The target is a FAS1-like dehydratase domain-containing protein from an unclassified Shimia.

Target sequence: MGIFDRTTKGQVTPAIEVTLERGALQFFAETIGETDPIYLNPKAAQAAGHPDILAPATYAVVVGTLADQQARRAGQPDILARINGDLRVLLHGTESYTYHGPMYANDTVQVENEITDFTDAKGGALEIAHITTRILHPTRGLLVEASRSLIHRLPEEDSP

Starting minibinder: MDEELFEDILERAVEIFKKYKKKYGKPSSKEVLFAELLFLFSELGIFDEEFRRVMREVFKEFQ

Backbone model:
């Protein structure tokens, strides 16, 4: 038997409000080697028609992580606690993104996580939690839907 | 942060990055690695300068 709490399948977490801080976006872009000024310089972004620096599309994963952090600080279980995830054996699996619109510095968004499924692989040696993160803007609607998997590598047991 | 714990986190972070780079290539491995380290640090309660220090060390491997 696996470690994940599979009774959580279908649960959607309460929305967590996250503000995209400009300094954090600049650090992210610098760290991943993004050099286009629209991600780094507010004036360059504004000259290009944006209200502030643009968040790269993959920043959606960071936004989801910040929401989990804020949930924990508010005394609520984050996604890992809800599914009974074990960080010591946890690996990230696949990710996919559906991008509906841009995110900018100083956007304040609502973040929801849905636990969509649990699956098994490698004859039960891996158990997989499937999670969809939705990032919603109050006036621009759904901006990003990020689907990801979290994997437990289970100890080898007797024959499955 | 405990020195032993920091070294464990850094070693795991480098291992995760190498695995993801081999499987997914660039640049998506940078973004995934960033998110994984942020996720890990959030779960361990590690913030601020230590987080930035680990990130700088790990991302030197992108040279």
């Amino acid at each position: 038997m696996g470690i994940f709490d599979r009774t959580t399948k279908g649960q959607v977490t309460p929305a967590i409000e996250v503000t995209l801080e400009r300094g954090a976006l600049q650090f992210f872009a610098e760290t991943i080697g993004e050099t286009d000024p629209i991600y780094l310089n507010p004036k360059a972004a504004q000259a290009a028609g944006h209200p502030d620096i643009l968040a790269p599309a993959t920043y959606a994963v960071v936004v989801g992580t910040l929401a989990d952090q804020q949930a924990r600080r508010a005394g609520q279980p984050d996604i890992l606690a809800r599914i009974n995830g074990d960080l010591r054996v946890l690996l990230h699996g696949t990710e996919s993104y559906t991008y509906h619109g841009p995110m900018y510095a100083n956007d304040t968004v609502q973040v929801e996580n849905e636990i969509t499924d649990f699956t098994d692989a490698k004859g039960g040696a891996l158990e997989i939690a499937h999670i969809t993160t939705r990032i919603l803007h109050p006036t621009r609607g759904l901006l990003v839907e990020a689907s990801r998997s979290l994997i437990h590598r289970l100890p080898e047991e007797d024959s499955p | 942060m405990d020195e032993e714990l920091f070294e464990d986190i850094l070693e795991r972070a480098v291992e995760i990055f190498k695995k993801y780079k081999k499987k997914y290539g660039k640049p998506s491995s940078k973004e995934v690695l960033f998110a994984e380290l942020l996720f890990l640090f959030s779960e361990l309660g590690i913030f601020d300068e230590e987080f930035r220090r680990v990130m700088r060390e790990v991302f030197k491997e992108f040279q």

All structures and binding effects here are computed estimates that only experiments could confirm.

## Variant 1

Q: What does F34I/E36M/F39L/E43K do to the binder's second helix? The starting design has no reliable docked position, so the original residues have no identifiable partners.

A: The variant underperforms in silico. Its placement is also uncertain, leaving no contacts to explain why.

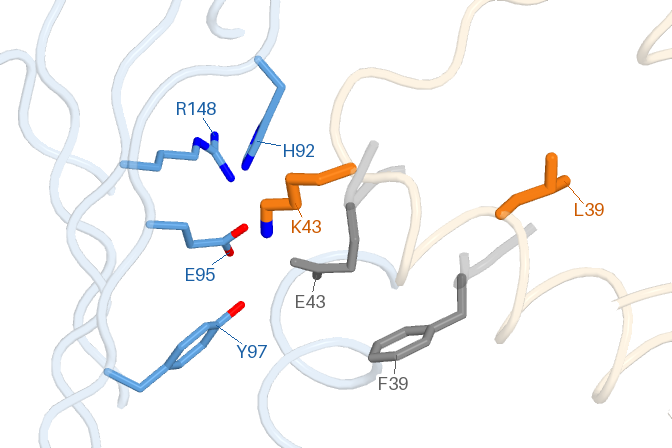
E43K and F39L near target His92, Glu95 and Tyr97, with old side chains gray, new ones orange and target residues blue. These views use one predicted model apiece and draw its polar contacts as dashes; a bond that most other predictions lack is treated as absent in the text.

## Variant 2

Q: How does K30T/L38I fare, placing β-branched side chains at two helix 2 positions with no established contacts?

A: It is predicted to bind worse than the start and remains unplaced. Such residues suit helices less well, which may contribute.

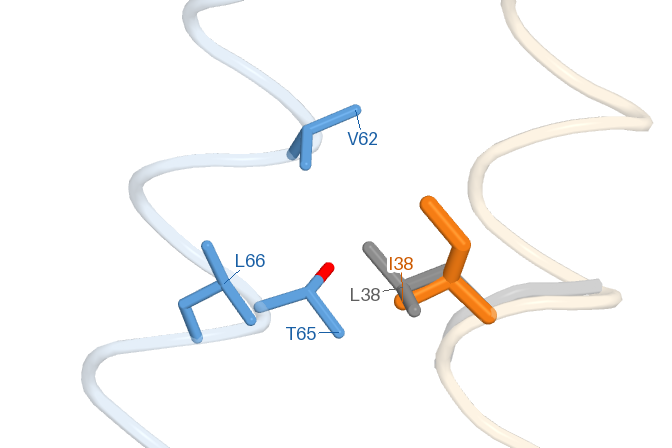
L38I beside target Val62, Thr65 and Leu66.

## Variant 3

Q: What about Y20F/L38A, which removes a hydroxyl in helix 1 and shortens Leu38? Neither old residue has a known partner.

A: This is a poorer predicted binder, again without a trustworthy pose to interpret.

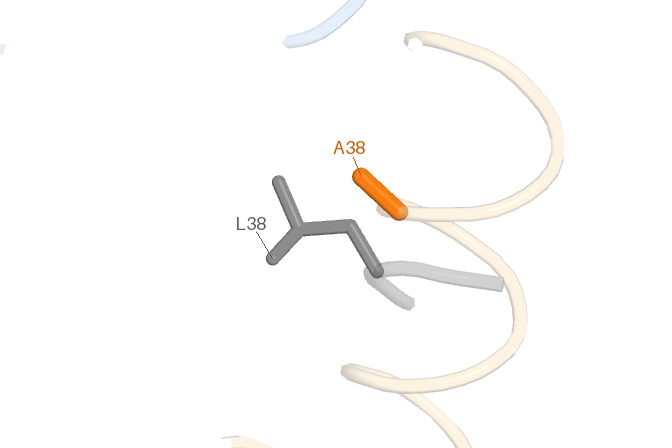
L38A, with no target residue close enough to draw.

## Variant 4

Q: Does R12W matter, exchanging a helix 1 arginine with no assigned contacts for a large aromatic?

A: Predicted binding is about the same and the docking stays unresolved, so the start remains the running best.

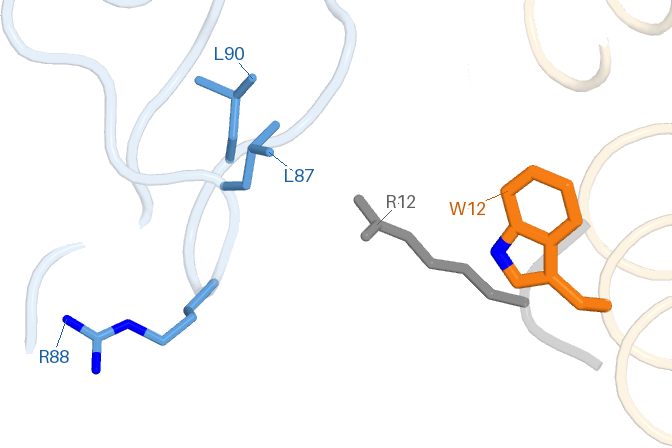
R12W near target Leu87, Arg88 and Leu90.

## Variant 5

Q: What follows from R12K/R52Q, which keeps the charge at 12 and removes one in helix 3? Neither arginine can be tied to a target residue.

A: The modelled interaction is essentially unchanged. No dependable pose emerges, and the changes are dropped.

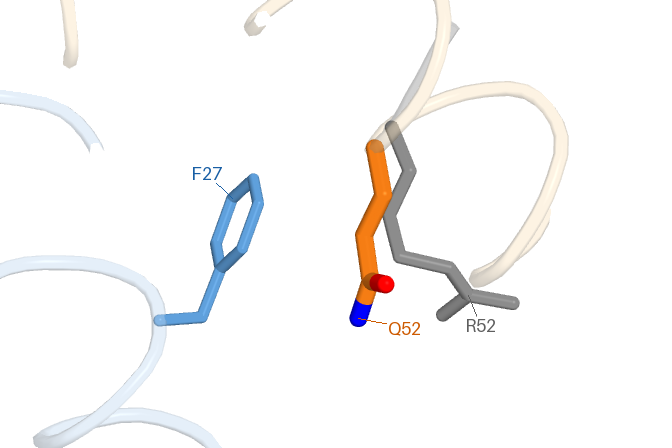
R52Q beside target Phe27.

## Variant 6

Q: How does E31H/F34L/E43L/F47E perform? It alters helix 2 and the following loop, where contacts are still undefined.

A: It underperforms the start in silico. With the binder still unplaced, the cause is unclear.

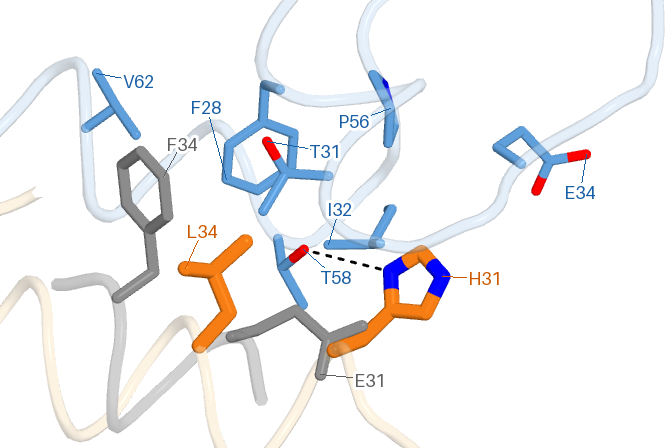
F34L and E31H near target Phe28, Thr31, Ile32 and Thr58.

## Variant 7

Q: What happens with P27K, at the beginning of helix 2, where the proline has no known partner?

A: The change is predicted to stabilize the complex, and this becomes the running best. The binder now has a credible pose, with Lys27 forming a salt bridge to target Glu34. That charge pair plausibly anchors the end of the helix, though removing proline's backbone constraint could also help.

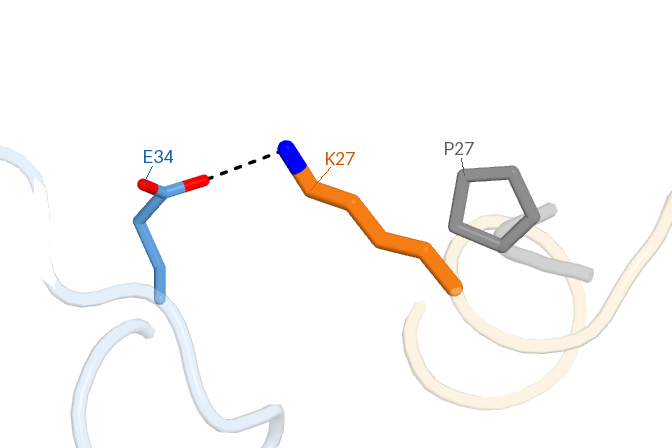
P27K beside target Glu34.

## Variant 8

Q: What does Y20Q/F34Y/L40F/F59M do? Binder Tyr20 hydrogen-bonds to the backbone of target His92, and Phe34 sits against the target's Phe27, Phe28, Thr31, Ile32 and Val62. Binder Leu40 and Phe59 touch target Leu87 and Thr31, respectively.

A: The modelled interaction gets much weaker, and the pose becomes unreliable. Disturbing so much of the interface at once may be responsible, but no single change can be blamed.

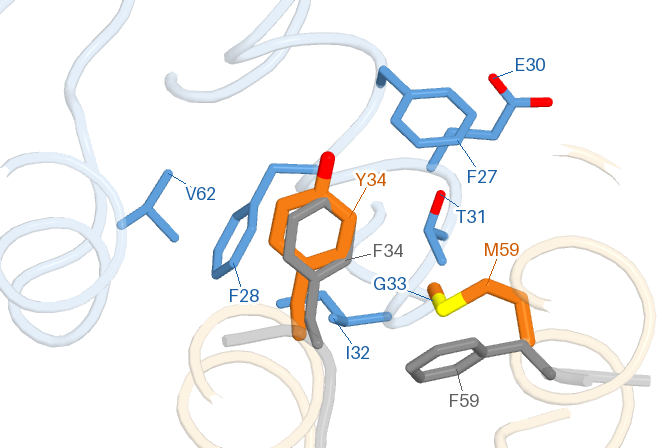
F34Y and F59M near target Phe27, Phe28, Thr31 and Val62.

## Variant 9

Q: And Y20H/F34N/F47S/F59N? Binder Tyr20, Phe34 and Phe59 have the contacts just described, while the loop residue Phe47 rests on target Gln69 and Arg73.

A: It is predicted to bind far worse, with no settled placement. Smaller, polar side chains probably cover the target's nonpolar surface poorly, especially the patch around binder position 34.

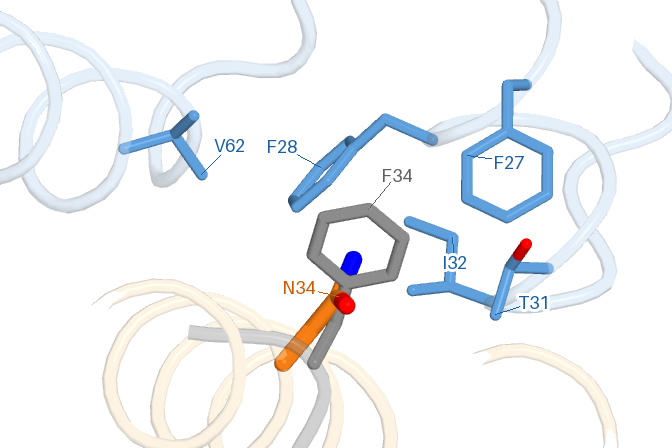
F34N among target Phe27, Phe28, Thr31, Ile32 and Val62.

## Variant 10

Q: How does I16Q/F34Y/E36D/F39Y compare? Binder Ile16 has no lasting contact, Phe34 occupies the nonpolar patch, and Glu36 touches and hydrogen-bonds to target His92. Binder Phe39 lies against target Thr65, Leu80 and Leu90.

A: It outperforms the running best in silico and replaces it. Gln16 has no regular partner, Tyr34 retains most of the patch, and Asp36 keeps the hydrogen bond. Tyr39 now meets target Arg72 and Leu87 and hydrogen-bonds to Asp78, while binder Ser42 also bonds to that arginine.

These polar links may explain the gain, although no change is isolated. Tyrosine at 34 is evidently tolerated, so it is unlikely to account for variant 8 alone.

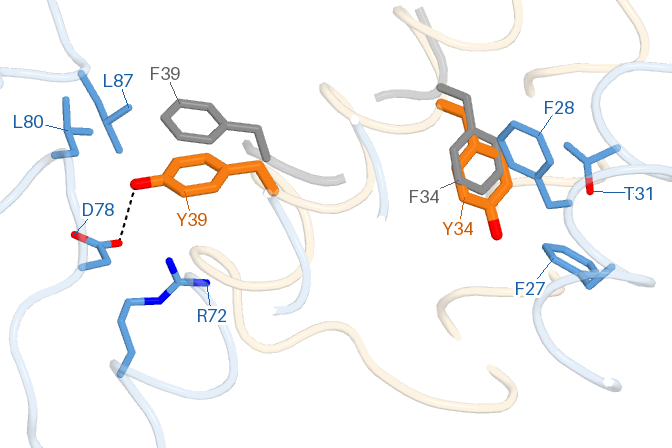
F34Y and F39Y with target Phe27, Phe28, Arg72, Asp78 and Leu87.

## Variant 11

Q: What is the effect of E31A? This helix 2 glutamate lies against target Phe28, Ile32 and Thr58, and hydrogen-bonds to the threonine.

A: The variant is a far better predicted binder and is carried forward. Ala31 still touches target Phe28 and Thr58. Binder Leu5, Ile9 and Arg12 in helix 1 gain contacts around target Leu87 and Arg88, while Tyr39 loses its bond to target Asp78.

Burying a carboxylate in this largely nonpolar spot probably costs more than its hydrogen bond repays. Alanine avoids that cost and may let the helix sit closer.

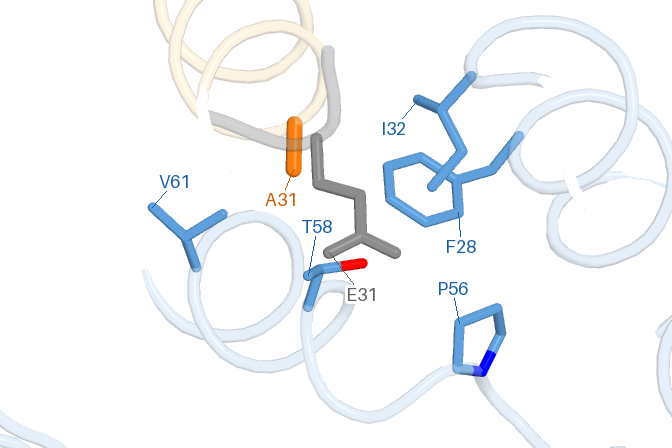
E31A beside target Phe28, Ile32 and Thr58.

## Variant 12

Q: What comes of M1S/K30R/R52Y/M55L? Binder Met1 grazes target Leu87, Lys30 leans on target Ile32, and Arg52 and Met55 in helix 3 both contact target Phe27.

A: Together the changes are predicted to destabilize the complex greatly. Ser1 loses its contact, but the other positions keep their partners, and Arg30 adds a hydrogen bond to the backbone of target Thr31. Binder Glu43 moves near target Asp78, a possible repulsion, yet the contacts do not really explain so large a loss.

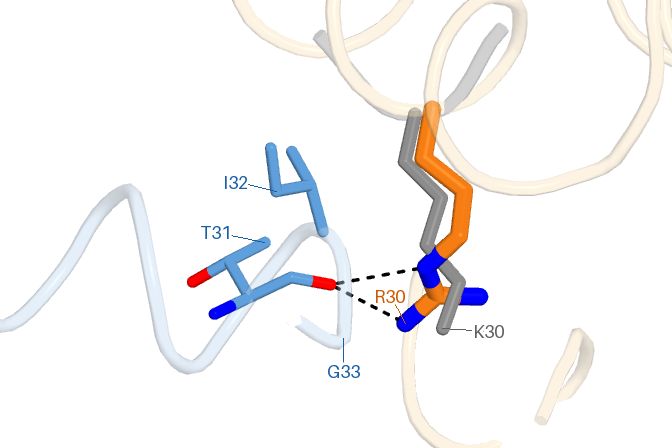
K30R beside target Thr31, Ile32 and Gly33.

## Variant 13

Q: How does R12F/S28M fare? Binder Arg12 hydrogen-bonds to the backbone of target Leu87 and Arg88, while Ser28 in helix 2 only brushes target Thr58.

A: The modelled interaction gets stronger, giving a new running best. Phe12 has no persistent partner, and several helix 1 contacts disappear. However, Met28 reaches target Thr58, Val61 and Tyr97, and binder Lys23 bonds to the backbone of target His92 and Gly93. Methionine filling space that serine left empty is a plausible reason, though it is not tested alone.

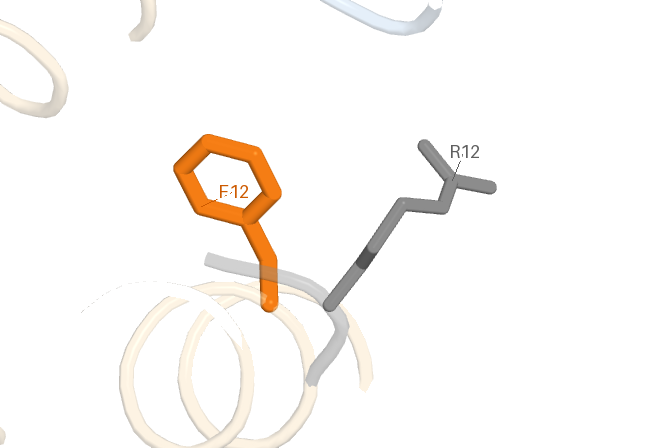
R12F, with no target residue within drawing range.

## Variant 14

Q: Does F62L make a difference? This phenylalanine, near the end of helix 3, has no consistent target contact.

A: Predicted binding holds about level, and Phe62 stays. Binder Tyr24 and Val32 pick up contacts with target Glu95 and Val61, but leucine itself remains off the interface, which likely explains the indifference.

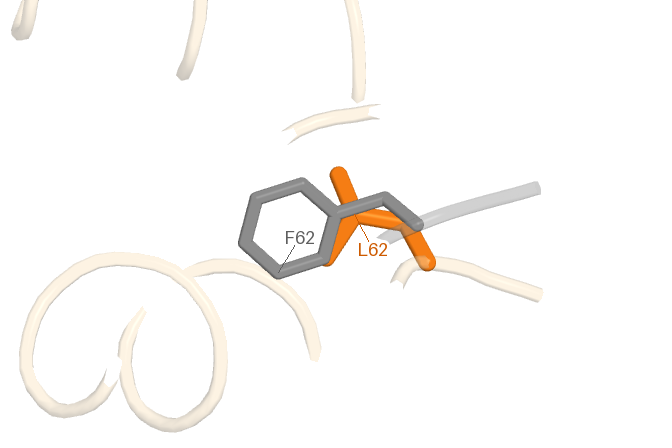
F62L, with no target residue near enough to show.

## Variant 15

Q: What does Y24L/Y34H/L38P/Y39E do? Binder Tyr24, in a loop, skims target Gly93 and Glu95. Tyr34 covers the nonpolar patch, and Tyr39 contacts target Arg72 and Leu87. Leu38 rests on target Thr65 and Leu66, with its backbone bonded to Gln69.

A: It underperforms by a wide margin in silico. Leu24 makes only glancing contact, His34 loses target Val62, and Pro38 has no stable partner. New polar links, including a salt bridge from Glu39 to target Arg72, do not compensate. A mid-helix proline likely distorts the main binding helix, though the other changes may share responsibility.

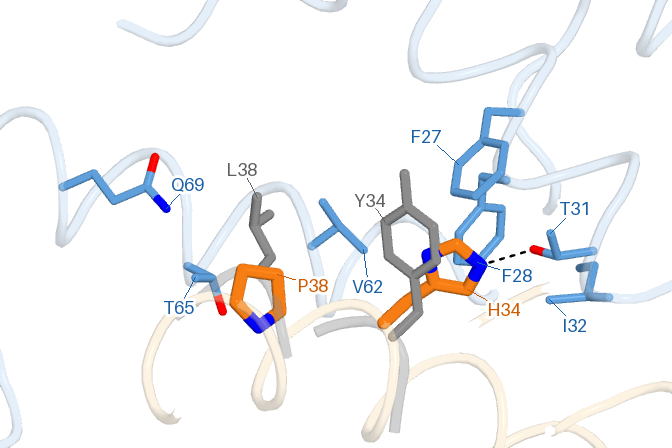
Y34H and L38P near target Phe27, Phe28, Thr31, Val62 and Thr65.

## Variant 16

Q: What about F59L, where the binder's helix 3 phenylalanine touches target Thr31?

A: It is predicted to bind about as well, and the running best stands. Leu59 keeps the contact, although binder Tyr34 loses it and Lys23 loses its bond to target Gly93. An aromatic ring seems unnecessary here.

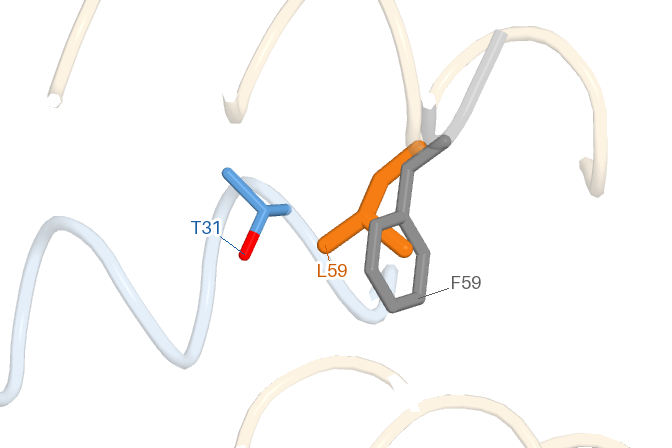
F59L beside target Thr31.

## Variant 17

Q: How does E4K/K30L/S42D/E43L perform? Binder Glu4 has no regular partner, and Lys30 lies on target Ile32. Binder Ser42 touches target Gln69 and hydrogen-bonds to Arg72, with which binder Glu43 forms a salt bridge.

A: This is a better predicted binder, and the changes are kept. Asp42 forms salt bridges with target Arg72 and Arg73, while Leu43 only grazes Arg72 and Leu87. Leu30 stays on target Ile32, Lys4 remains free, and binder Tyr24 gains a bond to the backbone of target Glu95.

The acid seems better placed at 42, and leucine is a natural partner for isoleucine, but their contributions cannot be separated.

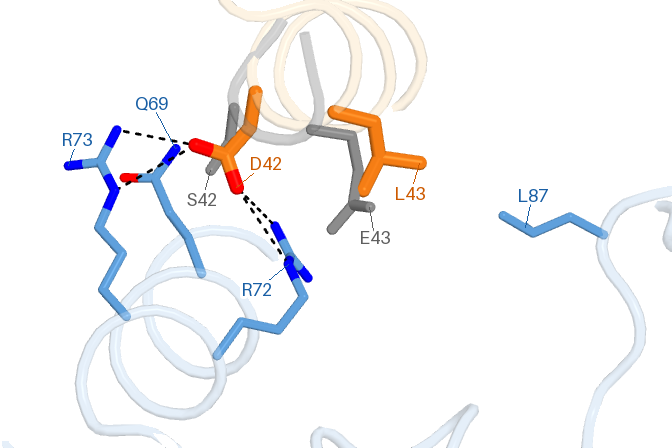
S42D and E43L near target Gln69, Arg72, Arg73 and Leu87.

## What the predictions favor

Variant 17 is the best design overall. It combines the changes from variants 7, 10, 11, 13 and 17, has a confidently modelled interface, and is predicted to bind far better than the start.

Final sequence: MDEKLFEDILEFAVEQFKKYKKKYGKKMSLAVLYADLLYLFDLLGIFDEEFRRVMREVFKEFQ

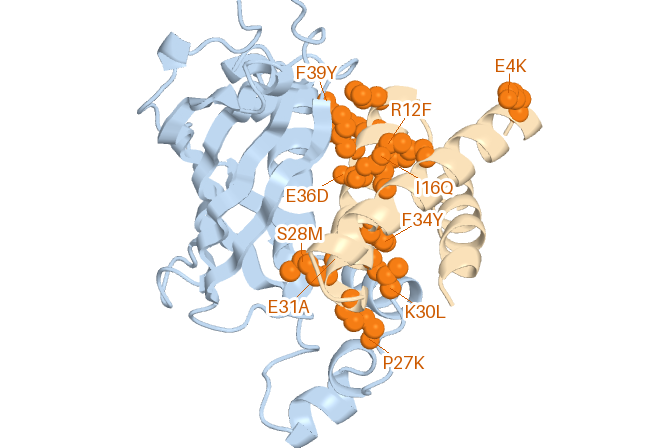
The final complex, with the target pale blue, the binder pale orange and side chains that differ from the start as orange spheres.

The predictions favor a binder whose second helix lays nonpolar side chains against the target's helices. An aromatic at 34 covers target Phe27, Phe28, Thr31 and Val62, with a small alanine at 31 beside it. Binder Leu30 meets target Ile32, Met28 meets Tyr97, Leu38 meets Thr65 and Leu66, and Tyr39 meets Arg72 and Leu87. Helix 3 adds cover over target Phe27, and either phenylalanine or leucine serves at 59.

Complementary charges flank this core: lysine at 27 for target Glu34, and aspartate at 42 for target Arg72 and Arg73. Binder Lys23 and Tyr24 hydrogen-bond to the target's strand backbone, and Asp36 to its His92. The support is clearest for Lys27 and Ala31, each tested alone.

The models argue against glutamate at 31 and, less directly, against proline within helix 2 or small polar residues replacing the interface aromatics. Extra hydrogen bonds and salt bridges appear to be no substitute for a well-fitted nonpolar core.